# Editing a minibinder against a methyltransferase domain protein

The target is a methyltransferase type 11 domain-containing protein from Candidatus Woesearchaeota, or possibly one domain of it.

Target sequence: MNYYDIIADGYDELYAEEQRDKVRKIKKVLNFIDVKPYFRLLDVGCGSGVSAELFDCDKTGIDPSKELLKRCGFPVVLGVAEDLPFLDDEFDIVISFTAIHNFNNVVKGLKEMRRVGKKWFVFSVLKKSVKFDFIRANIFSLFRVVKEVDVGKDVCFVCDKF

Starting binder sequence: GVEVRAYRDSRDDDVVIVDLTFDDGSRVRIRLRRSDSSSPLEIYPLRGRDGSSDGPVEITHNRNPRSDSVADDSITVRYPDGSTTTVSELRRRN

Co-folded model of the target and the binder:
Amino acid sequence: MNYYDIIADGYDELYAEEQRDKVRKIKKVLNFIDVKPYFRLLDVGCGSGVSAELFDCDKTGIDPSKELLKRCGFPVVLGVAEDLPFLDDEFDIVISFTAIHNFNNVVKGLKEMRRVGKKWFVFSVLKKSVKFDFIRANIFSLFRVVKEVDVGKDVCFVCDKF
Amino acid sequence: GVEVRAYRDSRDDDVVIVDLTFDDGSRVRIRLRRSDSSSPLEIYPLRGRDGSSDGPVEITHNRNPRSDSVADDSITVRYPDGSTTTVSELRRRN
Repeated sequence: MNYYDIIADGYDELYAEEQRDKVRKIKKVLNFIDVKPYFRLLDVGCGSGVSAELFDCDKTGIDPSKELLKRCGFPVVLGVAEDLPFLDDEFDIVISFTAIHNFNNVVKGLKEMRRVGKKWFVFSVLKKSVKFDFIRANIFSLFRVVKEVDVGKDVCFVCDKF
Repeated sequence: GVEVRAYRDSRDDDVVIVDLTFDDGSRVRIRLRRSDSSSPLEIYPLRGRDGSSDGPVEITHNRNPRSDSVADDSITVRYPDGSTTTVSELRRRN
């Protein structure tokens, strides 16, 4: 009865270690961005909010999972990437880490992120996703990619809006 | 509590903007379209370092069936304790 709990605890520790490594690499990629404390950031597919903690600014998140949102350390909206309840050009930075492959409609989600973002867009995409090439192609089609960097299990894309 | 402001978007007559300011000073700005009939929007406020949220704040856009103008609509915010705040007579922001 308890072996699933033991396995879950060990898995959570390994997952946390992997997330810390990803975070360190992404922080290095983002050093050239002069993030001001008054910048507004949106984390799309934010889960429990670990990724947005890279940024010291005004954070908002959105994720379709109520369970994950309950753990987030900043205000979060229950919702999907394909219909973002935010104004055009509202956020100085839009991020989405290891989440785009789960969108019901990748192109629509990317277009919505482009709509609500004003300046910077940071995406990480799981390399082994069967959708990797499709997502990458659409990122290059919809954004100007400034950096493309291998950050472990993911490739990180730093983009701006043209 | 939660401070709620709701007003019309100056550039889009179909849009209501809802500004929420929570007790800890954090803020969320929401765009709602009159033509979009989606369910209440759920927002989970900022949590302490050690805890879970008290529950969602729910935002409902109440379309006035007798008017084509968003100005005649209202916004209802329902708090985790079940109480509500309704904002009507929506105005453009200065």

All structures and binding outcomes described here are computed predictions, not measurements.

## 1. Position 31

What does tyrosine in place of Arg31, on the binder's third strand, do?

Prediction: Binding is much weaker than for the starting design, which serves as the reference until a variant beats it. Arg31 makes a backbone hydrogen bond with target Pro85 and rests against Phe86 and Leu87, near the like-charged Arg115. Tyrosine keeps the bond and the packing, adds contact with Pro85 and removes the charge, while binder Arg29 loses its salt bridge to target Glu90. A rigid ring may suit this loop poorly.

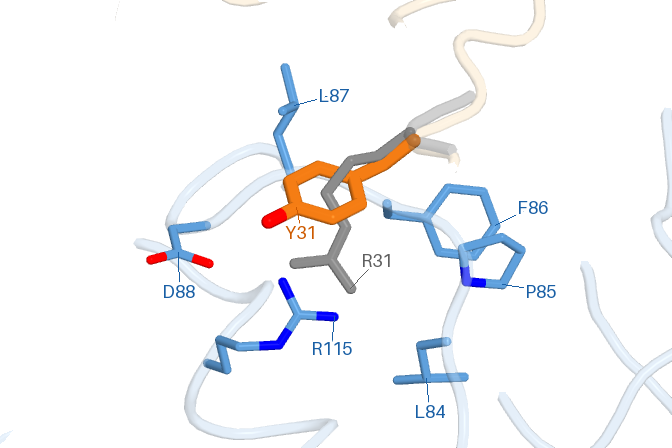
Tyrosine in place of Arg31 near target Pro85, Phe86, Leu87 and Arg115, with the old side chain gray, the new one orange and the target's residues blue. The close-ups each come from a single predicted structure, whose polar contacts are dashed; the discussion ignores those that don't recur across predictions.

## 2. Positions 29 and 31

What about leucine in place of both Arg29 and Arg31 on that strand?

Prediction: The pair is expected to hurt greatly, and the binder cannot be placed reliably. Arg29 normally lies against target Leu87 and pairs with Glu90, beside Arg31 on the same loop. Leucine can make no salt bridge, but we cannot tell which edit matters more.

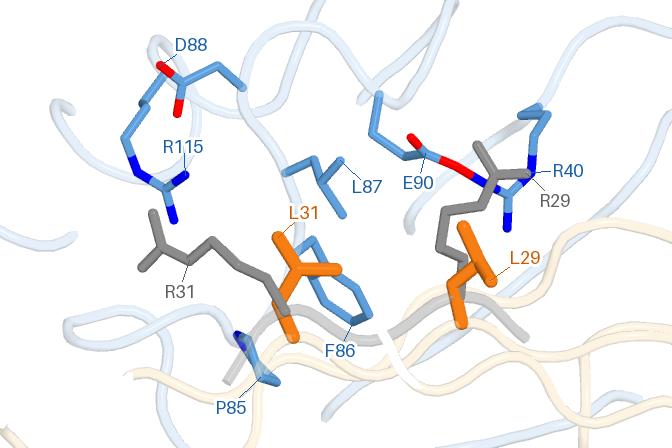
Leucines in place of Arg29 and Arg31, overlaid on the reference pose near target Phe86, Leu87 and Glu90.

## 3. Position 44

How does methionine in place of Tyr44, on the fourth strand, fare?

Prediction: It scores far below the reference. Like tyrosine, methionine touches target Leu69 and Val76 and makes a backbone hydrogen bond with Val76. Binder Arg29 again loses Glu90. The local contacts do not explain the drop, though a flat ring may cover this hydrophobic patch better than a flexible chain.

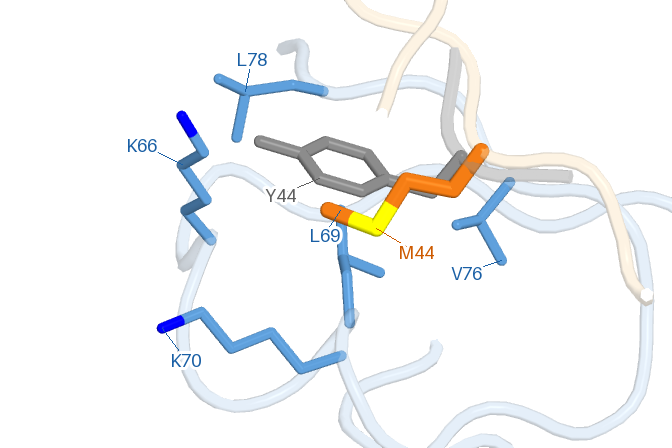
Methionine in place of Tyr44, beside target Leu69 and Val76.

## 4. Positions 36 and 44

What follows from glutamate in place of Asp36, in a loop, with histidine in place of Tyr44?

Prediction: Predicted binding is much weaker, with no dependable pose. Asp36 sits near the like-charged target Asp83, and glutamate keeps that charge. Histidine offers Leu69 and Val76 a smaller, more polar ring than tyrosine. The latter may be the costlier edit, but neither is tested alone.

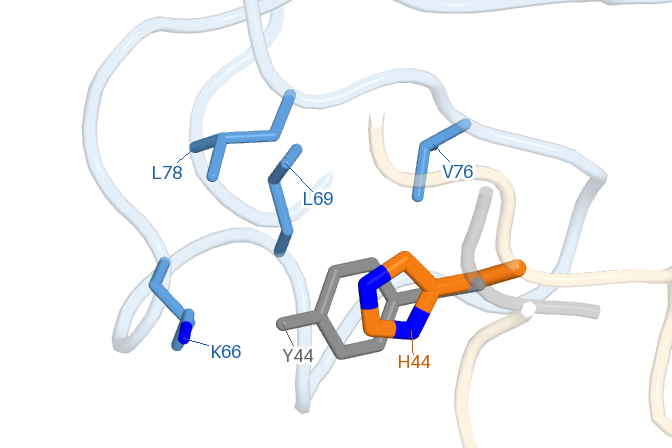
Histidine in place of Tyr44, with target Lys66, Leu69, Val76 and Leu78.

## 5. Positions 27 and 52

Suppose we put glutamate in place of Arg27, on the third strand, and phenylalanine in place of Ser52, in a loop?

Prediction: This variant is expected to reduce affinity sharply, and its placement is uncertain. Arg27 only grazes target Arg40, Asp58 and Thr60, and Ser52 has no consistent partner. Such slight contacts cannot account for the loss. The reversed charge or the added bulk could be responsible.

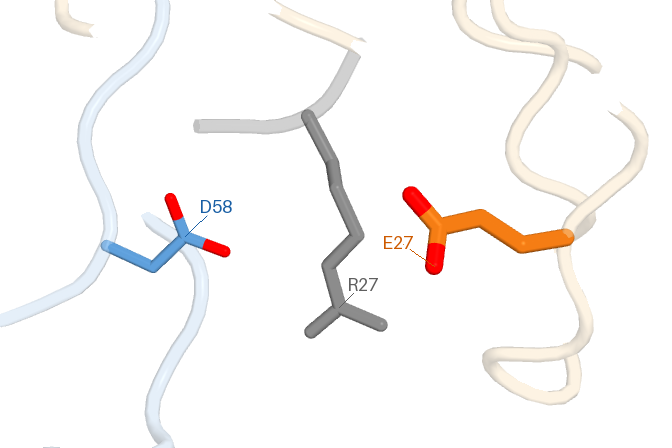
Glutamate in place of Arg27, overlaid on the reference pose near target Asp58.

## 6. Position 46

What happens with arginine in place of Leu46, in the loop after the fourth strand?

Prediction: The edit is expected to help, and this variant becomes the reference. Both side chains lie against target Gly73 and Phe74, so the gains appear elsewhere: binder Phe22 meets Pro75, Tyr44 meets Lys70, and Arg47 meets Arg71. Arginine's long stem may preserve the packing while its charged tip faces water and the loop settles closer.

The Arg29 salt bridge to Glu90 disappears here too, so its loss alone is a poor explanation for variants 1 and 3.

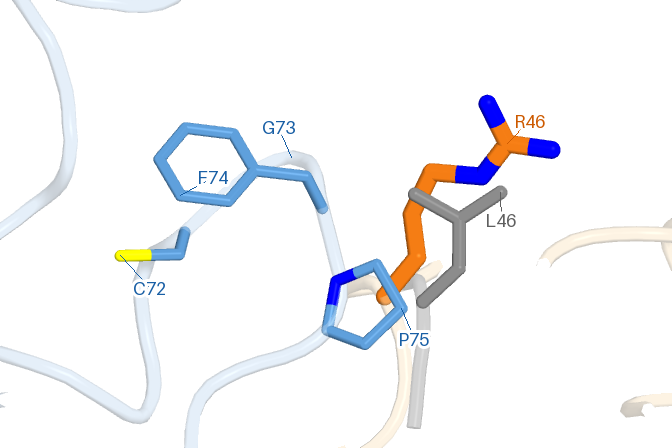
Arginine in place of Leu46, beside target Gly73 and Phe74.

## 7. Position 31

What do you expect from glutamine in place of Arg31?

Prediction: It scores about level with the reference and is not kept. Glutamine retains the backbone bond to target Pro85 and the packing on Phe86 and Leu87. It also adds a hydrogen bond to the Phe86 backbone and removes the charge near Arg115. Arginine's charge therefore seems neither essential nor very costly.

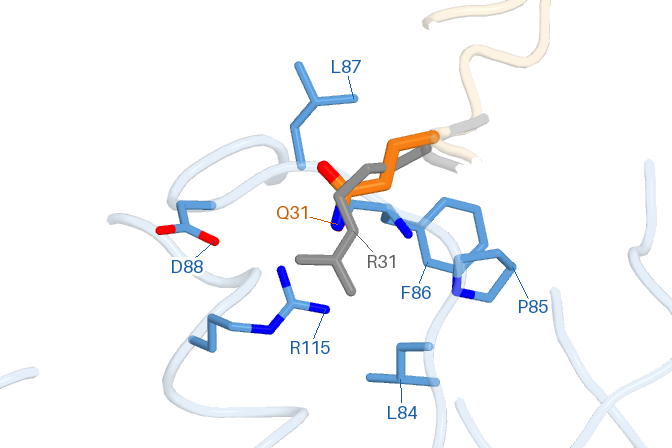
Glutamine in place of Arg31, with target Pro85, Phe86, Leu87 and Arg115.

## 8. Position 31

And phenylalanine in place of Arg31?

Prediction: Binding is weaker. The backbone bond survives, and the ring touches target Pro85 as well as Phe86 and Leu87, much as tyrosine does. Both aromatics lose ground while glutamine holds level, which suggests that a flexible, polar side chain matters more here than extra hydrophobic contact.

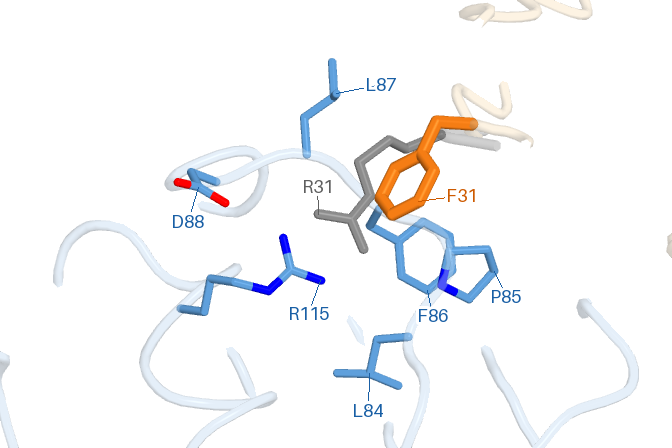
Phenylalanine in place of Arg31, with target Pro85, Phe86 and Leu87.

## 9. Positions 30 and 46

How does the binder respond to valine in place of Ile30, on the third strand, and lysine in place of Arg46?

Prediction: Together they are expected to enhance affinity, and both pass into the new reference. Ile30 only brushes target Val77, Pro85 and Phe86, whereas the smaller valine settles against Phe86. Lysine keeps arginine's contacts with Gly73 and Phe74. Binder Arg47 gains packing on Cys72 and Gly73, although Arg29 comes near the like-charged target Arg40. A closer fit is a plausible cause, but the credit cannot be divided between the edits.

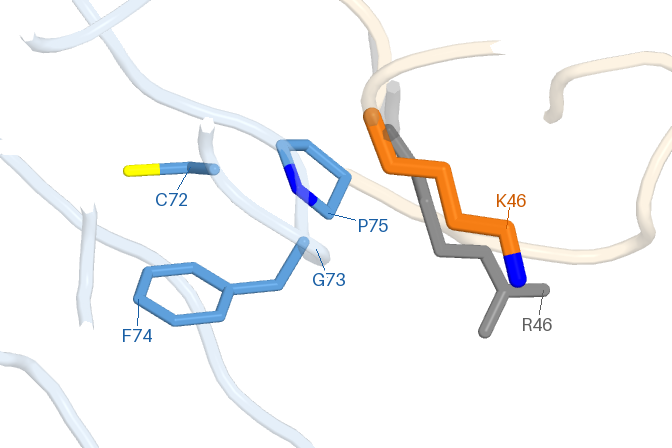
Lysine in place of Arg46, with target Cys72, Gly73, Phe74 and Pro75.

## 10. Positions 42 and 44

What is the effect of threonine in place of Glu42 and proline in place of Tyr44, both on the fourth strand?

Prediction: The variant falls far below the reference and finds no reliable binding position. Glu42 forms a salt bridge with target Lys66, touches Leu78 and bonds to its backbone. Tyr44 covers Leu69 and Lys70 and bonds to the Val76 backbone. Threonine lacks the charge and proline lacks a backbone NH, so together they probably disrupt the pairing between binder and target strands.

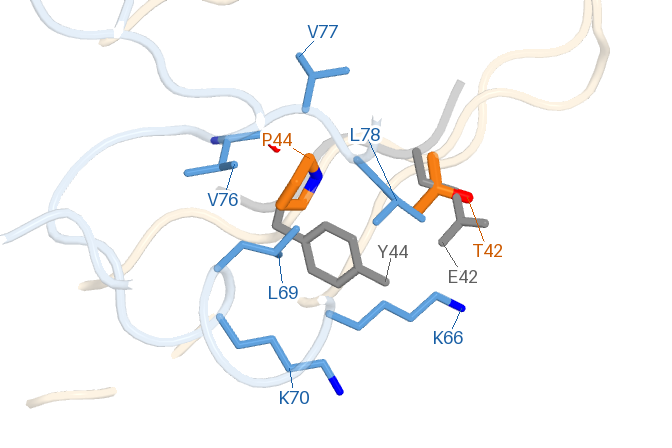
Threonine in place of Glu42 and proline in place of Tyr44, overlaid on the reference pose near target Lys66, Leu69, Val76 and Leu78.

## 11. Positions 36 and 47

What about two loop edits, leucine in place of Asp36 and valine in place of Arg47?

Prediction: They are expected to hurt. Leucine removes the charge near target Asp83 but finds no lasting contact. Valine keeps Arg47's packing on Arg71 and Cys72 and its backbone bond with Cys72, but loses the Gly73 contact and the hydrogen bond to the Arg71 backbone. Binder Ser53 also loses its backbone bond with Lys70. These losses may outweigh a new salt bridge from binder Arg31 to Asp88, though neither edit is isolated.

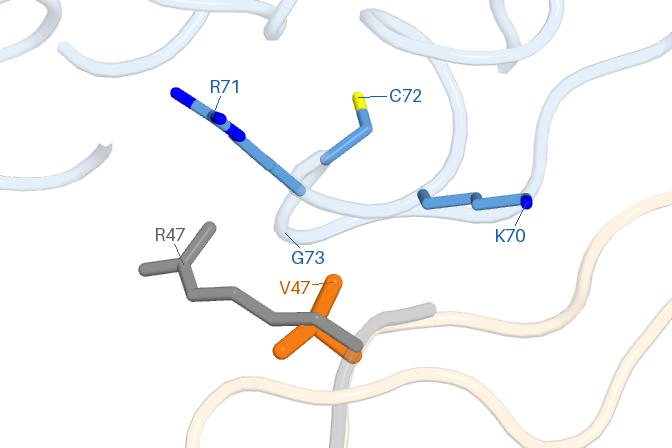
Valine in place of Arg47, with target Arg71, Cys72 and Gly73.

## 12. Position 27

Where does aspartate in place of Arg27 leave the design?

Prediction: It scores below the reference. Arg27 now just skims target Thr60 and Pro75. Aspartate forms a salt bridge with Arg40 but sits near the negative Asp58. Binder Arg29 no longer crowds Arg40, yet Arg47 loses its packing on Cys72 and Gly73. Repulsion from Asp58 may offset the new bridge, which would also fit the glutamate in variant 5.

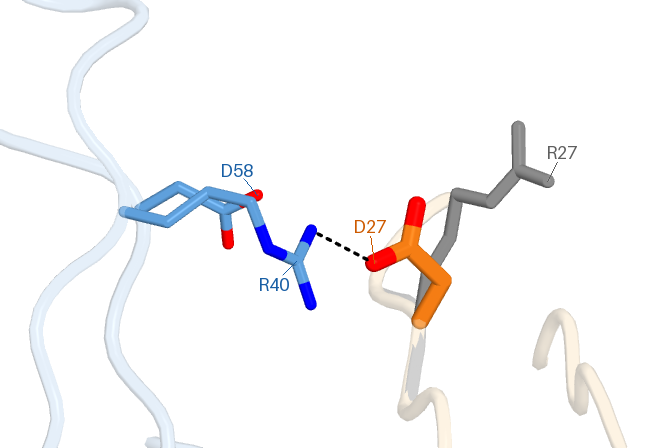
Aspartate in place of Arg27, with target Arg40 and Asp58.

## 13. Position 29

What does phenylalanine in place of Arg29 bring?

Prediction: A large reduction in affinity is expected. In the current reference, Arg29 again pairs with target Glu90 while lying near Arg40. The ring touches both but can pair with neither charge. Binder Ile43 and Tyr44 gain packing on Val77 and Val76, while Arg47 loses its bond to the Arg71 backbone and its packing on Cys72 and Gly73. A hydrophobic group seems ill suited to this charged patch, consistent with variant 2.

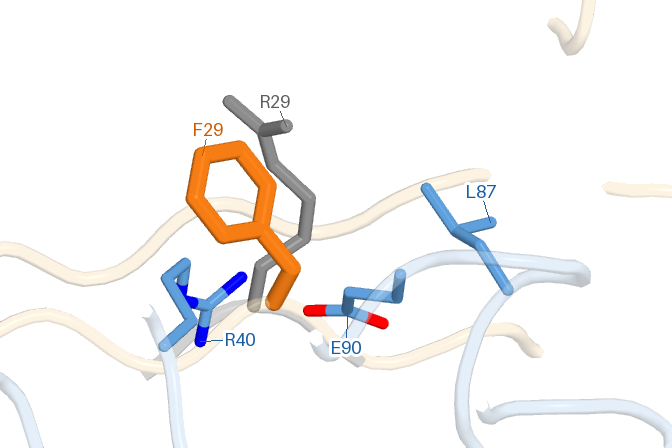
Phenylalanine in place of Arg29, with target Arg40, Leu87 and Glu90.

## 14. Position 17

How does glutamine in place of Ile17, on the second strand, compare?

Prediction: Predicted binding is essentially unchanged, so isoleucine stays. Either side chain rests on target Leu87. Binder Arg29 gains packing on Glu90 and Arg33 gains a salt bridge with Asp83, without evident benefit. This contact apparently does not require a hydrophobic residue.

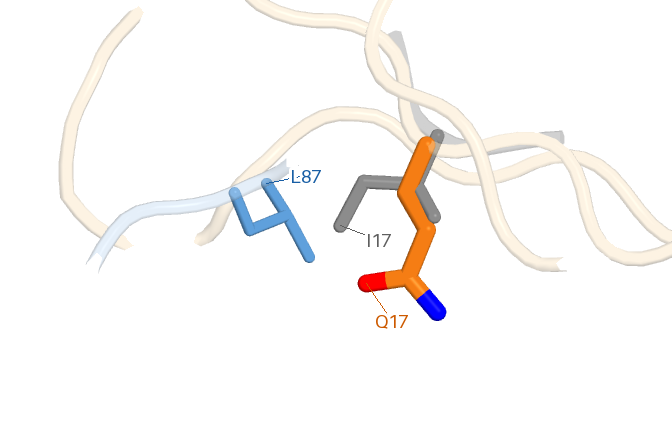
Glutamine in place of Ile17, beside target Leu87.

## 15. Position 41

What comes of glutamine in place of Leu41, on the fourth strand?

Prediction: The variant scores about the same, and the reference stands. Glutamine keeps leucine's contact with target Pro85, reaches Val77 and hydrogen bonds to the Leu78 backbone. Binder Val30 meanwhile loses Phe86, so the gains and the loss may cancel.

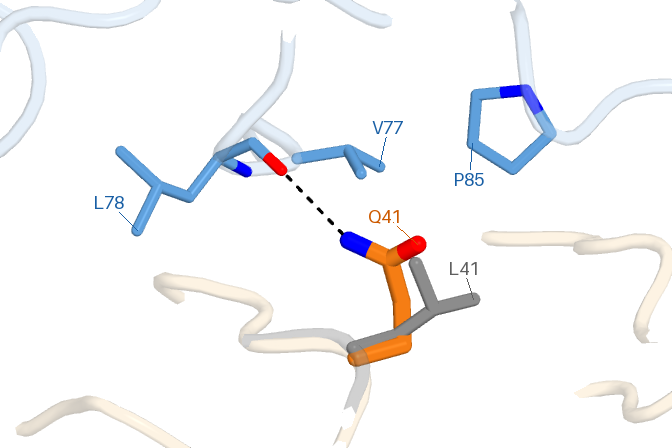
Glutamine in place of Leu41, with target Val77, Leu78 and Pro85.

## What the predictions favor

The best design is variant 9, with valine in place of Ile30 and lysine in place of the original Leu46. It scores far above the start, and its interface is modelled with confidence.

Final binder sequence: GVEVRAYRDSRDDDVVIVDLTFDDGSRVRVRLRRSDSSSPLEIYPKRGRDGSSDGPVEITHNRNPRSDSVADDSITVRYPDGSTTTVSELRRRN

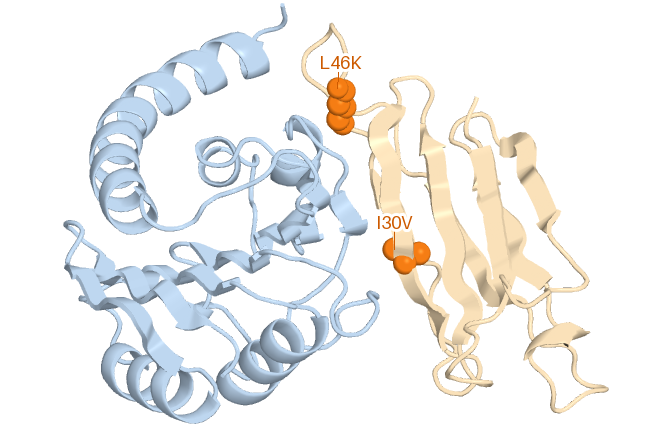
The whole final complex, with the target pale blue, the binder pale orange and the side chains that differ from the start shown as orange spheres.

Backbone hydrogen bonds frame the predicted interface: binder Glu42 and Tyr44 pair with target Leu78 and Val76, Arg31 with Pro85, Arg47 with Cys72, and Ser53 with Lys70. Binder Phe22, Ser26 and Val28 gather around target Pro75.

The predictions favor tyrosine at binder position 44, over Leu69 and Lys70, and a long, positive side chain at 46, against Gly73 and Phe74. They favor arginine at 29, by Glu90, and a flexible polar residue at 31. Valine at 30, glutamate at 42 and arginine at 47 also look worth keeping, though the evidence comes from paired edits. Positions 17 and 41 tolerate glutamine.

They argue against aromatic rings at 29 or 31, a negative charge at 27, and methionine or probably proline at 44. An extra contact or salt bridge does not by itself signal stronger predicted binding, so each edit is best judged across the whole interface.